Q: How does a nanobody grip a helical surface where greasy side chains lie among charged ones? That is the problem at this site on the MPN domain of UPF0758 protein RBAM_025090 from Bacillus velezensis.

The target is: VIRSPEDGAKYVMEDMRFLSQEHFVCLYLNTKNQVIHKRTVFIGSLNSSIVHPREVFKEAFKRSAASFICVHNHPSGDPTPSREDIEVTRRLFECGNLIGIELLDHLVIGDKKFVSLKEKGYL

The starting nanobody is: QLQLVESGGGLVQAGGSLRLSCTASGSTTVQGWFRQGPGKEREFVAYIDVRDGSTYYADSVKGRFTISRDNAKNTLYLQMNSLKSEDTAVYYCAALYYRGGKLEKVWGKGTRVTVSS

A: It has to cover the nonpolar patch while accommodating the charges. At the start, binder Val30, Phe34, Tyr47, Leu96 and Lys105 surround target Leu98, while binder Asp49 and Asp52 form salt bridges with target Arg91. These structures, and every change in binding, are predictions rather than measurements. Numbering is sequential along each chain, following no antibody scheme, and all edits are to the binder.

Q: What happens with Gln31Trp, Ala95Phe and Leu96Met together?

A: They are predicted to diminish binding sharply. Binder Leu96 rests against target Glu94, Asn97 and Leu98, while binder Gln31 and Ala95 only graze that leucine. The variant has no reliable placement on the target. Two new aromatic rings may crowd the interface, but no single edit can be blamed.

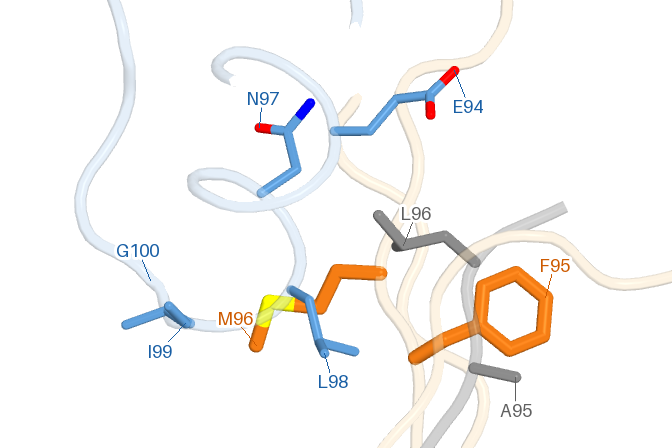
Leu96Met and Ala95Phe are overlaid on the earlier pose near target Glu94, Asn97 and Leu98, with old side chains gray, new ones orange and target residues blue. Only one of the repeated predictions is pictured each time, with dashes for its possible hydrogen bonds; only those that persist from model to model count as bonds in the text.

Q: What about Ser54Pro?

A: Predicted binding is essentially unchanged, and the edit is not kept. Binder Ser54 hydrogen-bonds to target Arg91, whereas proline lacks a hydroxyl and hardly reaches it. That bond seems dispensable, perhaps because two binder aspartates also hold the arginine.

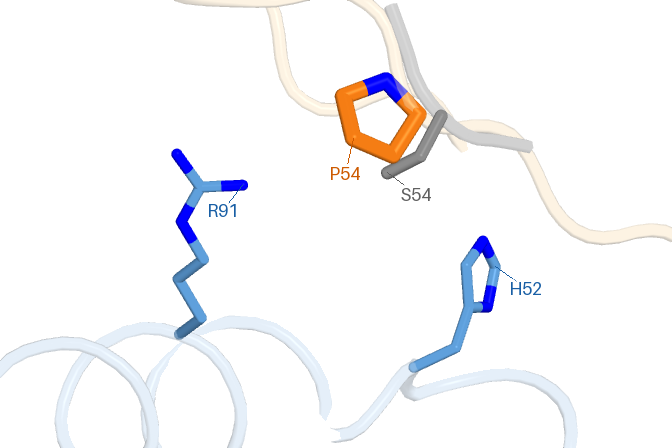
Ser54Pro is shown with target His52 and Arg91.

Q: How do Thr29His, Val30Glu and Lys105Leu fare?

A: This set is predicted to diminish binding greatly, leaving no trustworthy pose. Originally, binder Thr29 and Val30 lie against target Glu94, and binder Val30 and Lys105 against target Leu98, whose backbone the lysine also hydrogen-bonds. A new glutamate could repel target Glu94, and a leucine side chain cannot make the lysine's bond. Either might contribute.

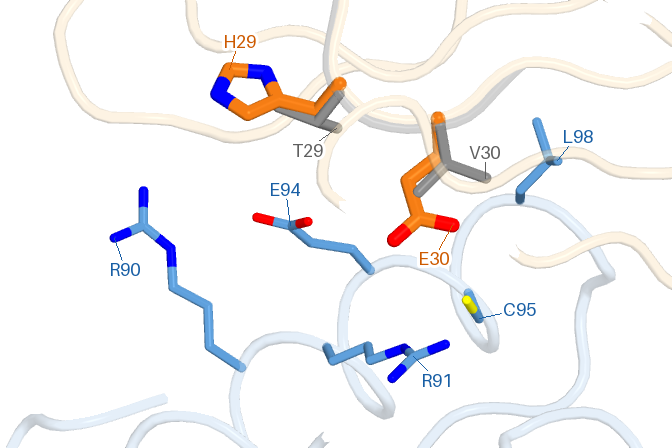
Val30Glu and Thr29His are overlaid on the earlier pose beside target Arg91, Glu94 and Leu98.

Q: And Tyr47Trp, Ala95Tyr and Leu103Asn?

A: Predicted binding diminishes steeply. Binder Tyr47 covers target Cys95, Leu98 and Ile99, and binder Leu103 meets target Phe93, Glu94 and Asn97. The edits enlarge two side chains and make a greasy one polar, which could upset both patches, though the new contacts are too uncertain to read.

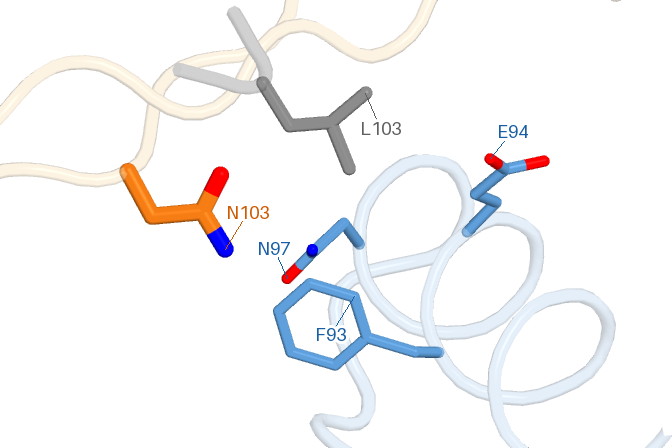
Leu103Asn is overlaid on the earlier pose with target Phe93, Glu94 and Asn97.

Q: What comes of Gly32Val, Asp49Gln and Leu96Ile?

A: They are predicted to diminish binding severely, and no dependable complex emerges. Binder Gly32 sits at the edge of target Leu98, where valine adds bulk. Glutamine removes a charge that pairs with target Arg91, and isoleucine moves the branch point of a side chain lying on the target helix. Their effects cannot be separated.

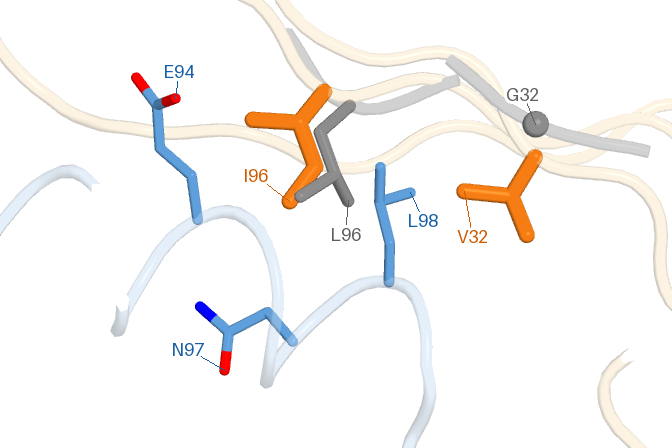
Leu96Ile and Gly32Val appear with target Glu94, Asn97 and Leu98.

Q: What does Thr29Asn do alone?

A: It is predicted to leave binding about level. In the binder's first loop, threonine's packing against target Glu94 becomes a hydrogen bond from the new amide. Binder Val30 loses its contact with that glutamate, and binder Asp49 no longer holds a like charge close to it. The gains and losses may cancel, and Thr29 stays.

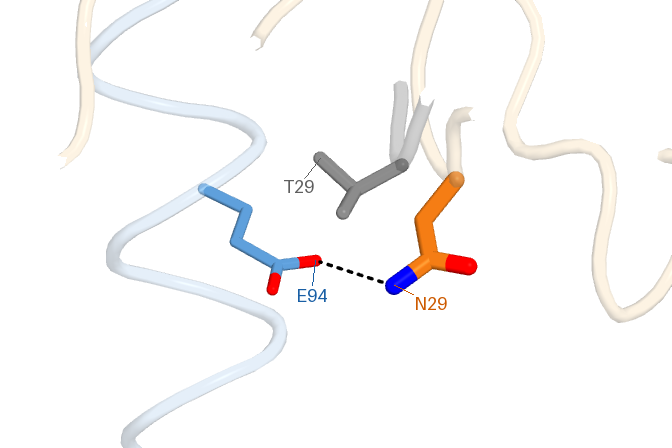
Thr29Asn is shown beside target Glu94.

Q: Suppose the edits are Tyr47Met, Asp52Asn and Tyr98His?

A: No appreciable change in binding is predicted, so none is carried forward. Methionine covers target Cys95, Leu98 and Ile99 as tyrosine does, suggesting that nonpolar surface matters more there than a ring. Binder Asn52 gives up the salt bridge to target Arg91, and binder His98 the hydrogen bond to target Glu94. Neither link appears essential in this combination.

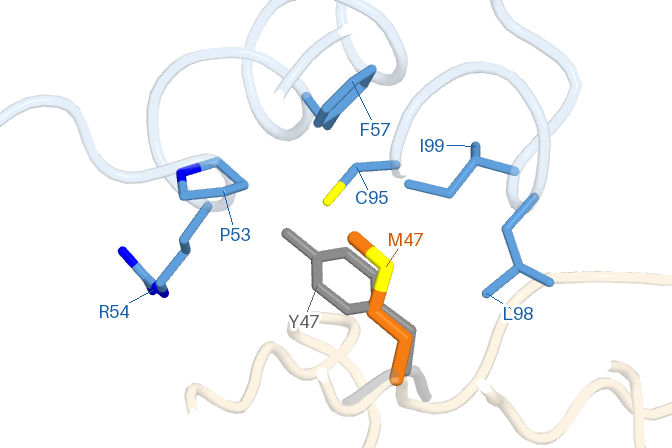
Tyr47Met is shown among target Phe57, Cys95, Leu98 and Ile99.

Q: What about Gly32Ile, Arg51His and Tyr98Phe?

A: Together they are predicted to diminish binding drastically, with no credible pose. Histidine should ease the repulsion between binder Arg51 and target Arg90, while phenylalanine cannot hydrogen-bond to target Glu94. The previous trial tolerates losing that bond, so suspicion falls on the bulk replacing binder Gly32 near target Leu98, without proof.

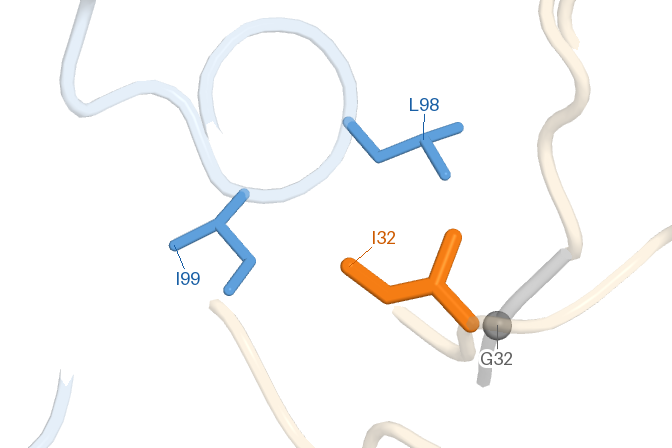
Gly32Ile appears with target Leu98 and Ile99.

Q: And Leu96Ser alone?

A: This edit is predicted to boost binding, and it enters the working design. In the binder's third loop, leucine simply leans on target Glu94, Asn97 and Leu98. Serine instead hydrogen-bonds to target Asn97 and the backbone of Leu98. Binder Val30 gains contact with target Cys95, although binder Phe34 loses target Leu98. A small hydroxyl plausibly suits the polar groups near the end of this helix.

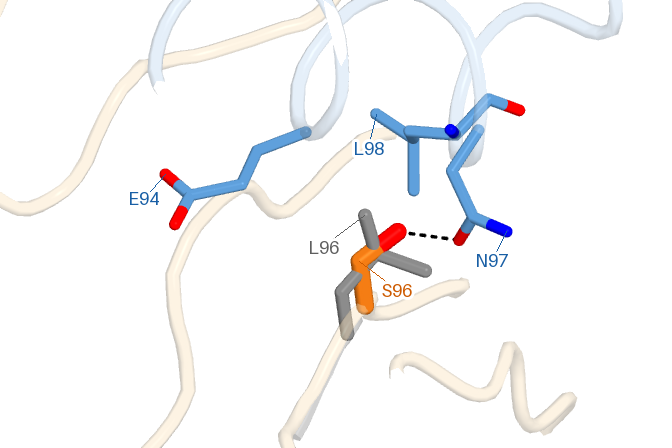
Leu96Ser is shown with target Glu94, Asn97 and Leu98.

Q: From there, what do Asp49Tyr, Arg51Lys and Leu103Tyr do?

A: They are predicted to diminish binding and are dropped. Binder Tyr49 trades the salt bridge with target Arg91 for packing against Arg91 and Cys95 and a hydrogen bond to Glu94. In the working design, binder Arg51 pairs with target Glu87 and Glu94, but lysine finds no lasting partner. Binder Tyr103 keeps target Phe93 and Glu94 yet misses Asn97. Binder Ser96 and Tyr98 also lose hydrogen bonding, so the losses seem to outweigh the gains.

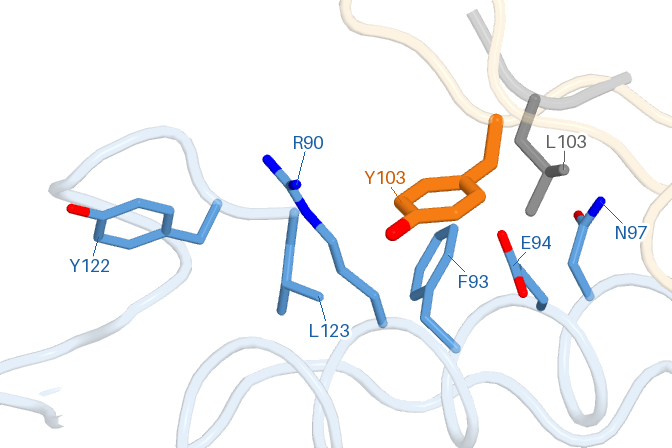
Leu103Tyr appears with target Phe93, Glu94, Asn97 and Tyr122.

Q: How about Gln31Met, Asp49Leu and Glu104Gln?

A: A boost in binding is predicted, and all three join the working design. Binder Leu49 replaces the salt bridge with packing against target Arg91 and Cys95; an arginine's hydrocarbon stem can make a good partner for leucine. Binder positions 31 and 104 still only skim target Leu98 and Asn97, respectively. Binder Phe34 regains target Leu98 and binder Lys105 reaches target Asn97, while binder Arg51 parts from target Glu94. Broader nonpolar contact is a likely explanation, but the credit belongs to the set.

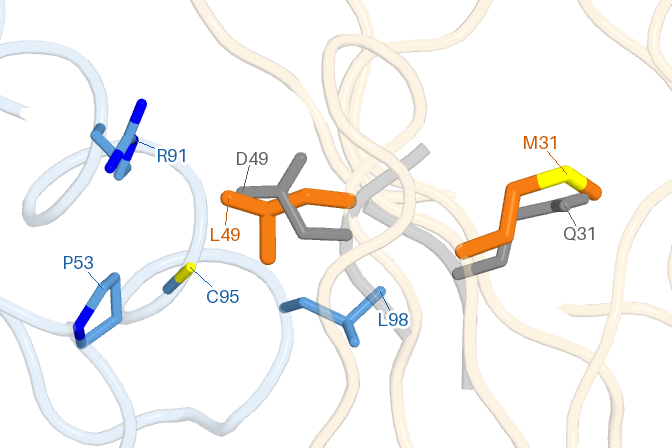
Asp49Leu and Gln31Met are shown with target Pro53, Arg91, Cys95 and Leu98.

Q: What is the effect of Ala94Asn?

A: It is predicted to diminish binding, so alanine stays. Binder Ala94 scarcely meets target Leu98, whereas asparagine presses against it and hydrogen-bonds to its backbone. However, binder Phe34 loses its packing there and binder Lys105 its bond to that backbone. Although binder Ser96 and Lys105 gain other backbone bonds, the asparagine may be displacing better interactions than it brings.

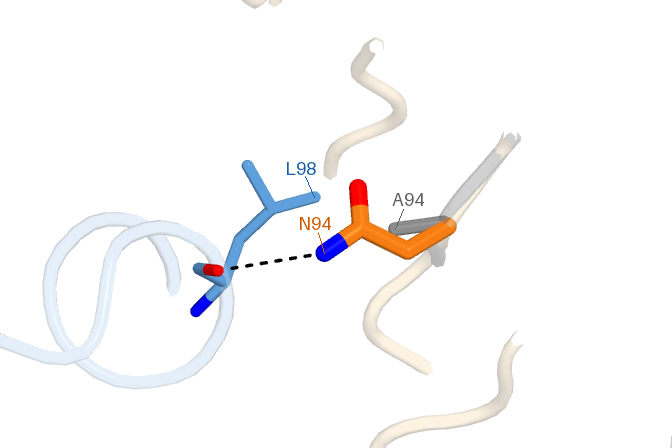
Ala94Asn is shown beside target Leu98.

Q: What follows from Gly32Asp, Tyr47Val and Gln104Leu?

A: Binding is predicted to diminish by a wide margin, and the pose becomes unreliable. Aspartate would put a charge near greasy target Leu98, and valine may be too short to cover target Cys95, Leu98 and Ile99 as tyrosine or methionine does. Binder Gln104 has only a glancing contact with target Asn97 to lose.

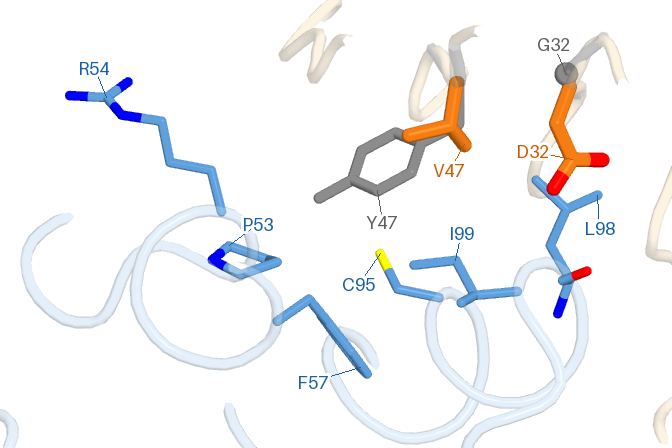
Tyr47Val and Gly32Asp are overlaid on the earlier pose near target Cys95, Leu98 and Ile99.

Q: And Leu103Gln by itself?

A: This one edit is predicted to diminish binding dramatically. Binder Leu103 lies across target Phe93, Glu94 and Asn97, and with glutamine no convincing complex forms. The two side chains are similar in size, so polarity is the likely trouble. That also fits the earlier set containing Leu103Asn.

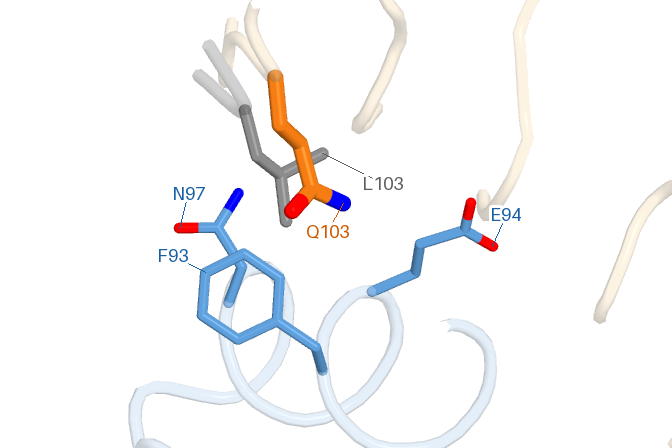
Leu103Gln appears with target Phe93, Glu94 and Asn97.

Q: What about Gly32Phe, Asp52Tyr and Gln104His?

A: The trio is predicted to diminish binding heavily, with no placement firm enough to interpret. Tyrosine removes the charge pairing with target Arg91, histidine alters a marginal contact with target Asn97, and phenylalanine adds a ring near target Leu98. Every set replacing binder Gly32 fares this way, suggesting little room there, though other edits always accompany it.

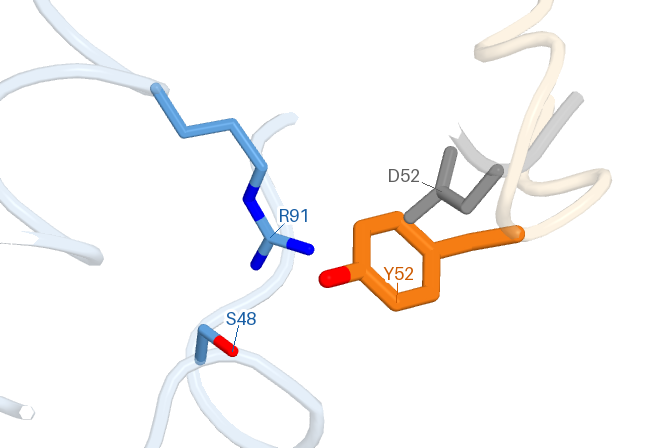
Asp52Tyr is shown with target Ser48 and Arg91.

Q: How does Leu103Ile compare with the working design?

A: Binding is predicted to hold steady, and leucine is retained. Isoleucine touches the same target Phe93, Glu94 and Asn97, and binder Arg51 gains a salt bridge to target Glu87 without evident benefit. Set beside glutamine, this suggests that the position needs hydrocarbon more than one exact shape.

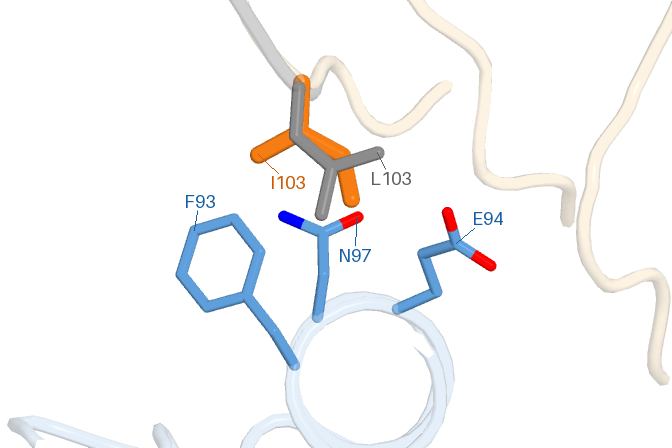
Leu103Ile is shown with target Phe93, Glu94 and Asn97.

Q: What does Gln104Leu do alone?

A: It makes no real difference to predicted binding and is not adopted. Both side chains merely brush target Asn97. The large loss when this edit accompanies Gly32Asp and Tyr47Val therefore probably comes from one or both of those.

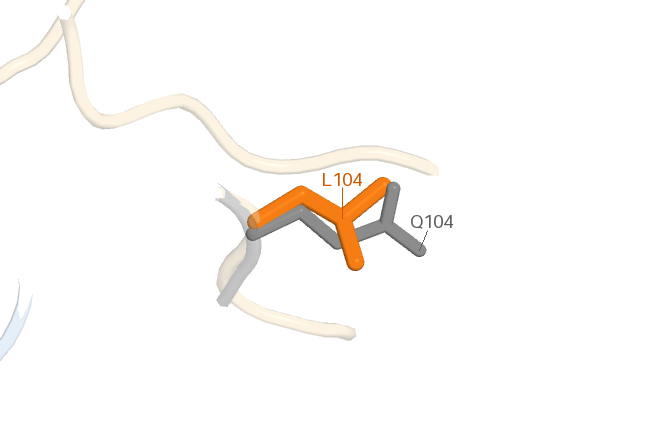
Gln104Leu is shown with no target residue near enough to draw.

Q: Which design is best overall?

A: The one carrying Gln31Met, Asp49Leu, Leu96Ser and Glu104Gln, which together are predicted to boost binding greatly over the start, with a confidently modelled interface.

Its sequence is: QLQLVESGGGLVQAGGSLRLSCTASGSTTVMGWFRQGPGKEREFVAYILVRDGSTYYADSVKGRFTISRDNAKNTLYLQMNSLKSEDTAVYYCAASYYRGGKLQKVWGKGTRVTVSS

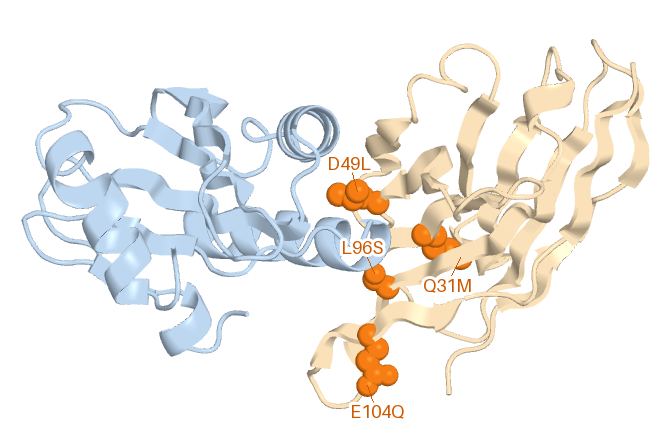
The whole final complex shows the target in pale blue, the binder in pale orange and the side chains changed from the start as orange spheres.

Q: So what does this target want from a binder?

A: The predictions favor a nonpolar cover over target Cys95, Leu98 and Ile99, supplied by binder Val30, Phe34, Phe44, Tyr47 and Leu49, with binder Tyr56 extending to target Arg54, Lys58 and Phe61. Methionine appears acceptable at binder position 47, though it and Leu49 are each seen only alongside other edits. Binder position 103 calls for leucine or isoleucine against target Phe93.

Near the end of the helix, they favor hydrogen bonds: binder Ser96 to target Asn97, and binder Ser96 and Lys105 to the backbone of target Leu98. The polar links from binder positions 52, 54 and 98 look more negotiable. They disfavor a polar amide at binder position 103 or asparagine at binder position 94 and, less certainly, any replacement of binder Gly32, a large ring in place of binder Ala95, or a negative charge at binder position 30.